Interviewer: The target is a carrier domain-containing protein from Actinomycetes: MEHTTPDADTADLYGRAVATIADSLAKAMQVDAVTITENSRLFDELGLDSTTVLGLLMTIEEELGMEFDTDDLEQHHFETVGSLAALVREQAGEQAGA

The starting binder is a nanobody, numbered sequentially along its chain: QVQLVESGGGLVRPGGSLRLSCAASGSILTFLLMGWYRQAPGKQRELVARIYSNGRRKYADSVKGRFTISRDNAKNAVYLQMNSLKPEDTAVYYCNAIRIRRGEWRYWGQGTQVTVSS

Where does it sit?

Designer: On a largely helical face, with hydrophobic target residues Phe43, Val53, Leu54 and Phe78, polar Ser50 and Thr70, and acidic Glu61, Glu67 and Asp71. Every structure and binding outcome here is computed, not measured.

Interviewer: Is the binder mutation pair Leu33Arg/Glu104Leu favourable or unfavourable?

Designer: Predicted favourable, so this mutant becomes the current lead. In CDR1, Leu33 rests against target Thr70, whereas Arg33 hydrogen-bonds to it and forms a salt bridge with Asp71. In CDR3, Glu104 has no stable contact, whereas Leu104 nestles against target Leu73, Glu74 and Phe78, its backbone bonding to Gln75. Either change could contribute.

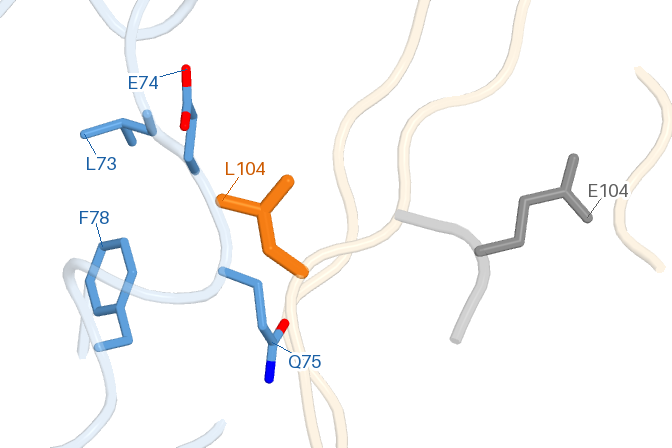
Glu104Leu beside target Leu73, Glu74, Gln75 and Phe78, with the old side chain gray, the new orange and target residues blue. These views use one predicted model apiece and draw its polar contacts as dashes; the text goes by what most predictions agree on, which may be fewer bonds.

Interviewer: Does Arg33Lys/Asn54Phe reduce binding?

Designer: Yes, in the prediction. Lys33 keeps the charge but loses arginine's bonds to target Thr70 and Asp71. Phe54, in CDR2, adds target Met58 to its Leu54 contact, but CDR1's backbone bonds to target Ser50 disappear.

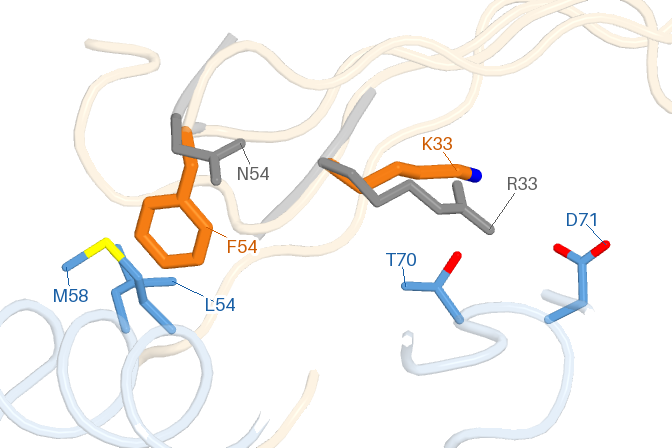
Arg33Lys/Asn54Phe with target Leu54, Met58, Thr70 and Asp71.

Interviewer: Rate Leu32Lys/Ile98Asn/Arg106His: helps, hurts or neutral?

Designer: It is predicted to hurt badly, leaving no reliable pose. In the current lead, Leu32 lies against target Ser50, Val53 and Leu54, Ile98 touches Thr70, and Arg106 bonds to the target backbone at Thr70, Asp71 and Leu73. A charge on that hydrophobic patch or histidine's shorter reach could be responsible.

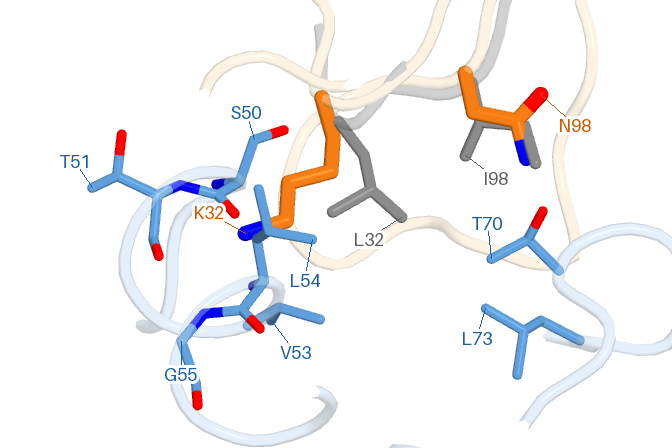
Leu32Lys and Ile98Asn on the earlier pose, near target Ser50, Val53, Leu54 and Thr70.

Interviewer: Would swapping the current lead for Leu32Tyr/Arg50Glu improve our hit?

Designer: No, a predicted setback. Tyr32 reaches target Leu57 and Thr70 but abandons Ser50 and Val53. In CDR2, Glu50 trades salt bridges with target Asp69 and Asp71 for a hydrogen bond to Thr70, probably putting like charges together.

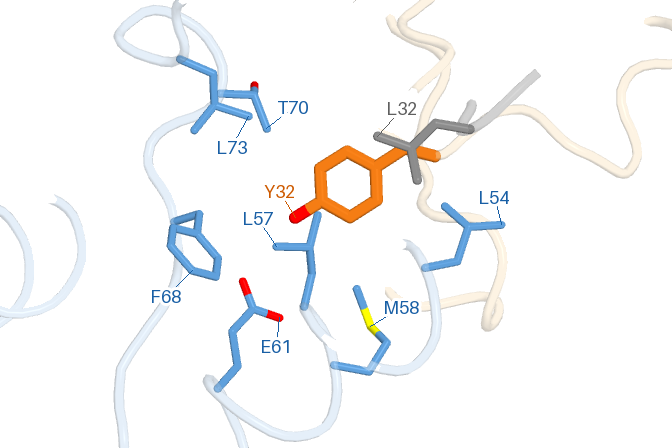
Leu32Tyr among target Leu54, Leu57 and Thr70.

Interviewer: Is Phe31Val/Ile98Val favourable or unfavourable?

Designer: Neither; it computes as neutral, and the current lead stays. Binder position 31 only grazes target Ser50 either way. The shorter Val98 loses target Thr70, a contact that seems dispensable.

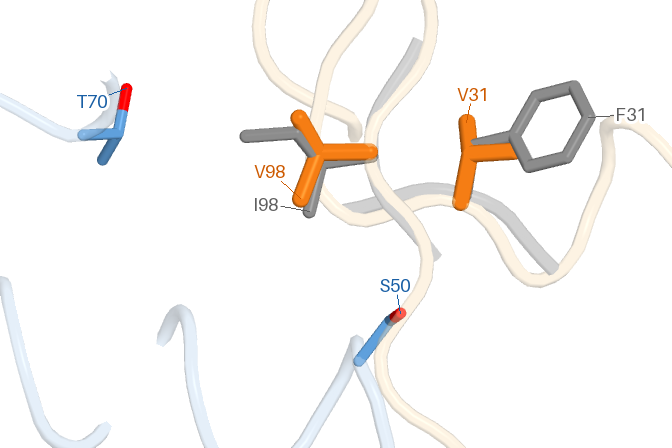
Phe31Val/Ile98Val with target Ser50 and Thr70.

Interviewer: Does Arg33Leu/Ser53Leu reduce binding?

Designer: No, predicted binding holds, though the mutant isn't adopted. Leu33 gives up the salt bridge to target Asp71, while CDR2's Leu53 gains contact with target Ser50 and Thr51. These may offset each other, or Arg33 may matter little.

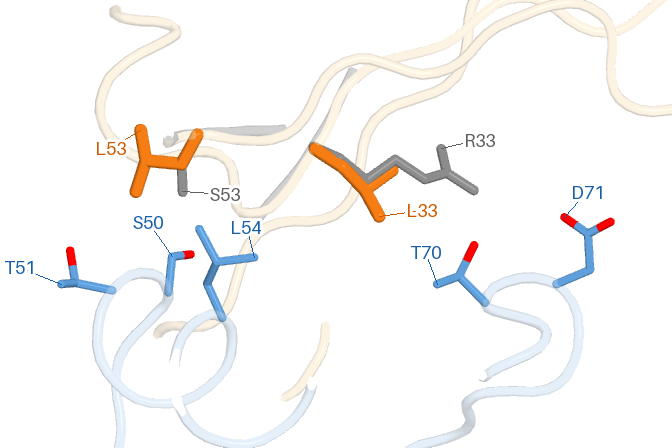
Arg33Leu/Ser53Leu near target Ser50, Thr51, Thr70 and Asp71.

Interviewer: How do you rate Arg50Tyr/Tyr52Phe/Arg56Lys?

Designer: Neutral in the model, so nothing carries forward. Phe52 still meets target Leu54 and Thr70, and Lys56 still pairs with Glu61. Tyr50 forfeits the salt bridges to target Asp69 and Asp71, suggesting they are expendable.

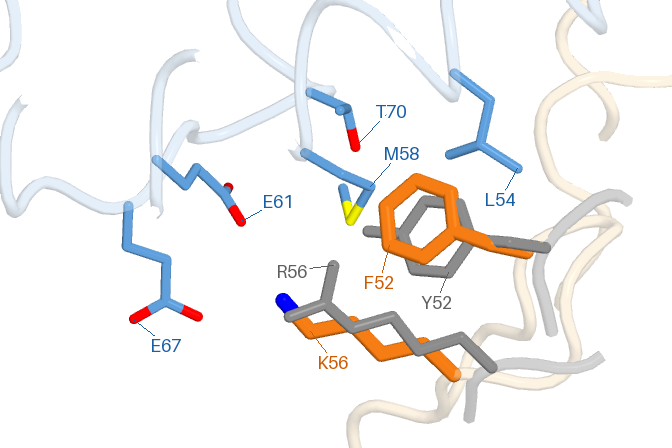
Tyr52Phe and Arg56Lys near target Leu54, Glu61 and Thr70.

Interviewer: Would moving to Asn54Arg/Arg106Glu be an improvement?

Designer: No, a large predicted setback, with no dependable pose. Binder Asn54's contact with target Leu54 passes to a long, charged residue. Glu106 cannot donate arginine's hydrogen bonds to the target backbone, and probably repels Asp71.

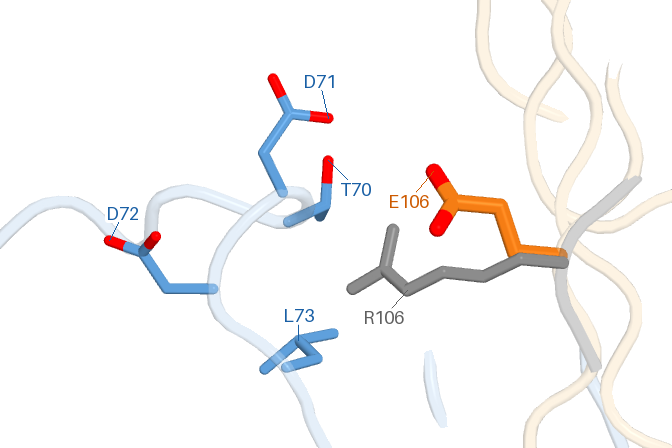
Arg106Glu on the earlier pose, beside target Thr70, Asp71, Asp72 and Leu73.

Interviewer: Is Tyr52Val/Arg99Thr favourable or unfavourable?

Designer: Predicted unfavourable. Val52 appears too small to replace the ring lying against target Leu54 and Thr70, and CDR1 loses its bonds to target Ser50. CDR3 position 99 hardly contacts the target either way.

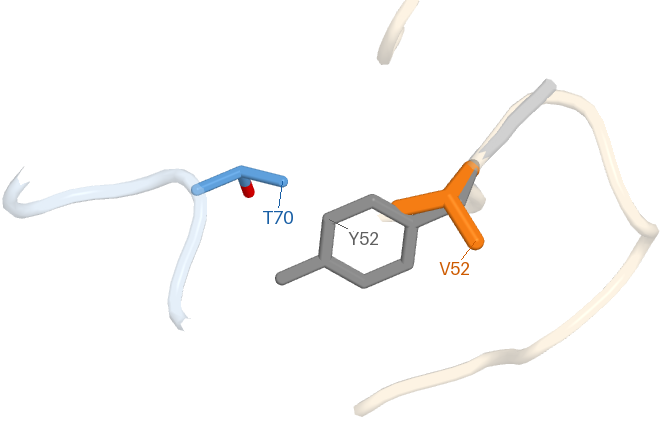
Tyr52Val beside target Thr70.

Interviewer: Does Arg99Leu/Arg102Met reduce binding?

Designer: No, it increases predicted binding and becomes the current lead. Both CDR3 positions only skim the target before and after, 99 near Ser50 and 102 near Phe43. Binder Tyr52 gains a hydrogen bond to target Thr70, but the contacts don't really explain the improvement.

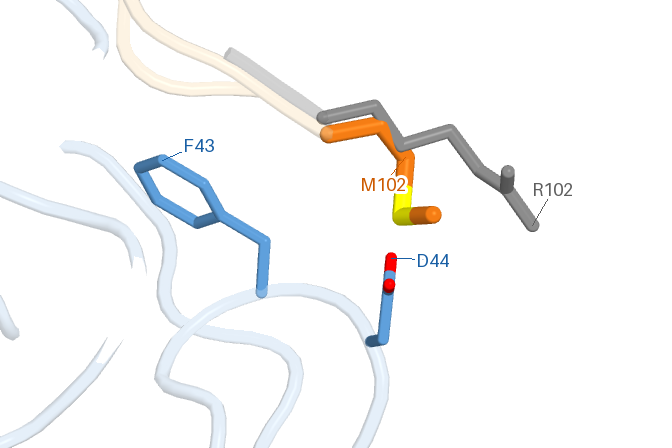
Arg102Met near target Phe43 and Asp44.

Interviewer: Does Arg33Tyr/Tyr52Arg/Gly103Asp help, hurt or neither?

Designer: It hurts severely in the prediction, and the pose becomes uncertain. It removes Arg33's salt bridge to target Asp71 and Tyr52's ring from target Leu54, while adding an acid to CDR3 near target Phe43 and Gln75. Their effects can't be separated.

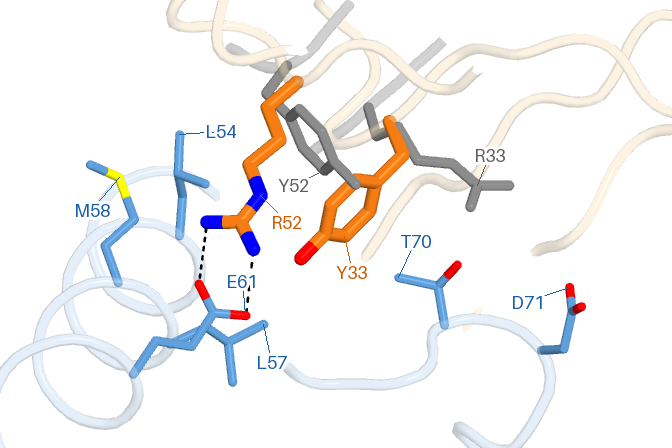
Tyr52Arg and Arg33Tyr near target Leu54, Glu61, Thr70 and Asp71.

Interviewer: Would Leu32Ile/Leu99Asn improve on the current lead?

Designer: No, a major computed setback. Ile32 still touches target Ser50 but loses the backbone bond to it, along with Val53 and Leu54. Asn99 remains peripheral, yet neighbouring Ile100 loses its backbone pairing with target Ser50. Even the position of a side chain's branch may matter here.

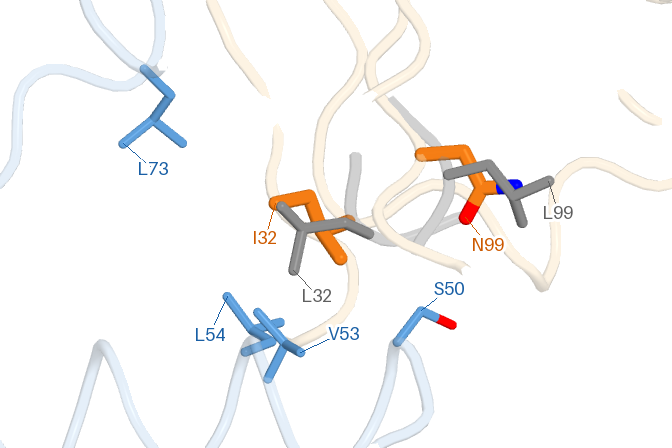
Leu32Ile/Leu99Asn near target Ser50, Val53 and Leu54.

Interviewer: Is Asn54Asp/Arg106Thr favourable or unfavourable?

Designer: Strongly unfavourable by prediction, with no trustworthy pose. Asp54 brings charge to the contact with target Leu54, and Thr106 is probably too short to reach the target backbone that arginine holds.

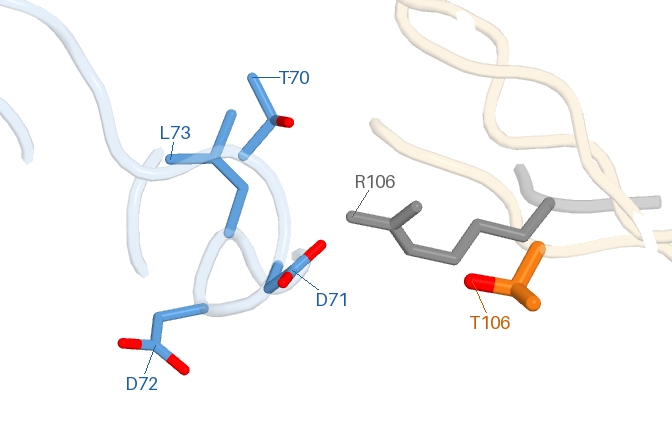
Arg106Thr beside target Thr70, Asp71, Asp72 and Leu73.

Interviewer: Does Arg50Tyr/Ser53Leu/Ile100Met reduce binding?

Designer: No, predicted binding increases, making this the current lead. In CDR3, Met100 keeps isoleucine's contacts with target Phe43, Asp49, Ser50 and Val53 and adds Phe78. Leu53 reaches target Thr51, while Tyr50 sheds arginine's salt bridges. Flexible methionine may fill the hydrophobic patch better, but it is never tested alone.

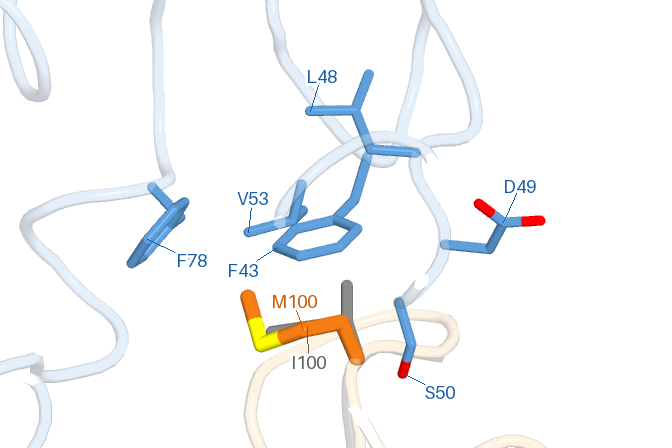
Ile100Met among target Phe43, Asp49, Ser50, Val53 and Phe78.

Interviewer: What is your rating for Leu32Asn/Leu53Asn/Asn54Glu?

Designer: It is expected to hurt greatly, and no convincing pose emerges. Polar or charged groups now face target Thr51, Val53 and Leu54, probably a poor substitute for leucine's nonpolar surface.

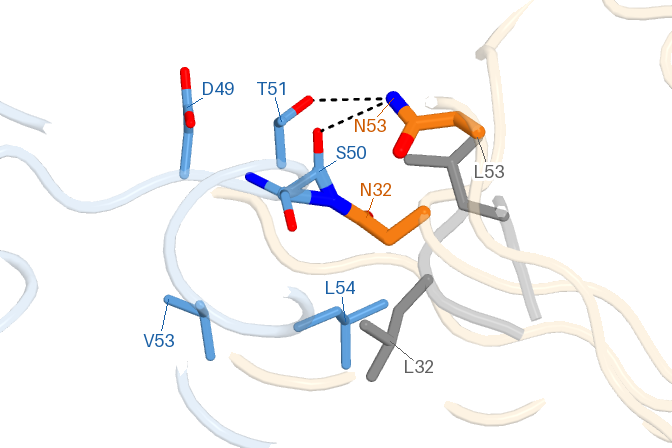
Leu32Asn and Leu53Asn near target Ser50, Thr51, Val53 and Leu54.

Interviewer: Would switching to Leu32Gln/Leu99Phe improve our hit?

Designer: No, a steep predicted setback, with the pose unresolved. Gln32 puts an amide where leucine covers target Val53 and Leu54, and Phe99 adds bulk where leucine only brushes target Ser50. Either could disturb the fit.

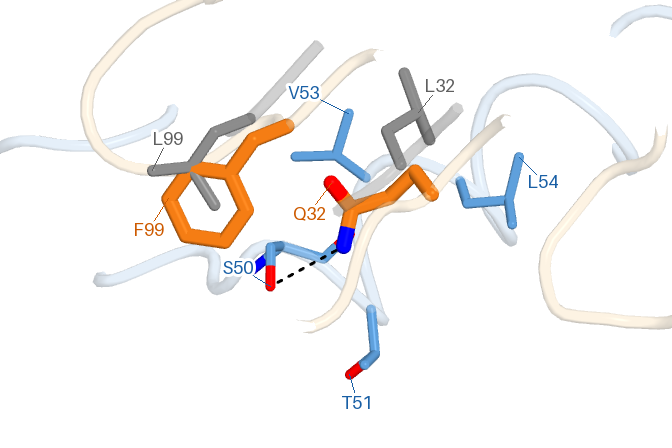
Leu32Gln/Leu99Phe near target Ser50, Thr51, Val53 and Leu54.

Interviewer: Is Leu53Phe/Gly103Asp favourable or unfavourable?

Designer: Predicted unfavourable. Phe53 loses leucine's close fit to target Thr51. Asp103 gains contact with target Gln75, but may restrict the loop or clash with this face's negative charge.

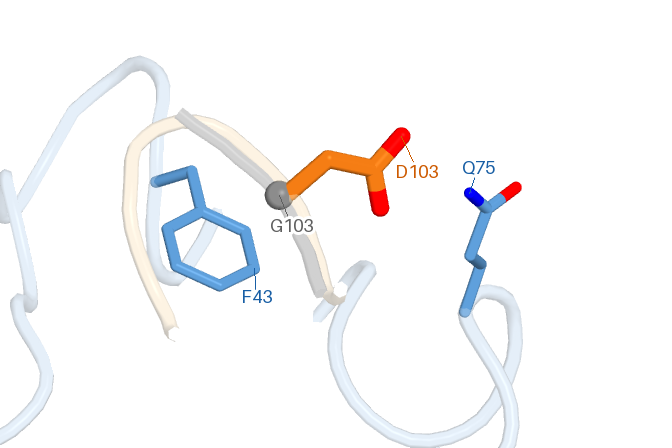
Gly103Asp near target Phe43 and Gln75.

Interviewer: Which design comes out best?

Designer: The one carrying Leu33Arg/Arg50Tyr/Ser53Leu/Arg99Leu/Ile100Met/Arg102Met/Glu104Leu, predicted to bind far better than the start, with a confidently modelled interface: QVQLVESGGGLVRPGGSLRLSCAASGSILTFLRMGWYRQAPGKQRELVAYIYLNGRRKYADSVKGRFTISRDNAKNAVYLQMNSLKPEDTAVYYCNAILMRMGLWRYWGQGTQVTVSS

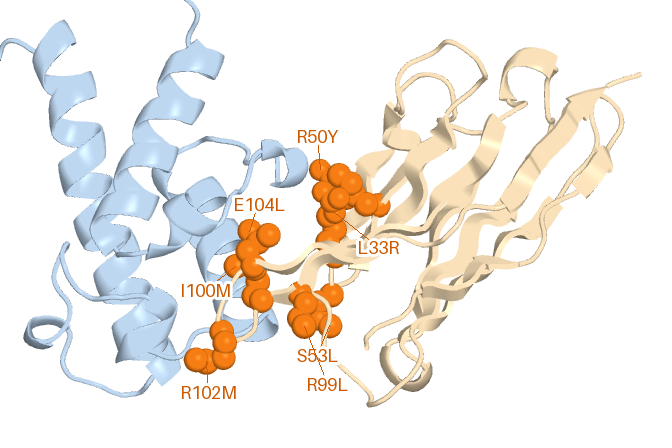
The final complex, with the target pale blue, the binder pale orange and side chains differing from the start as orange spheres.

Interviewer: What does this target want from a binder?

Designer: The predictions favor hydrophobic side chains across its nonpolar patches: Leu32 on target Val53 and Leu54, an aromatic ring at binder position 52, Met100 against target Phe43 and Phe78, and Leu104 against target Leu73 and Phe78. They also favor keeping the backbone bonds from binder positions 30, 32 and 100 to target Ser50.

On the acidic side, they favor Arg106 holding the target backbone around Asp71, and a positive residue at binder position 56 facing target Glu61. Arg33 complements target Asp71 but seems less essential, and binder position 50 needs no positive charge.

Avoid replacing binder Leu32, Asn54 or Arg106, shrinking Tyr52, or adding acids at the interface. Every mutant that does so is predicted to bind worse, although each carries other mutations, so individual blame remains an inference.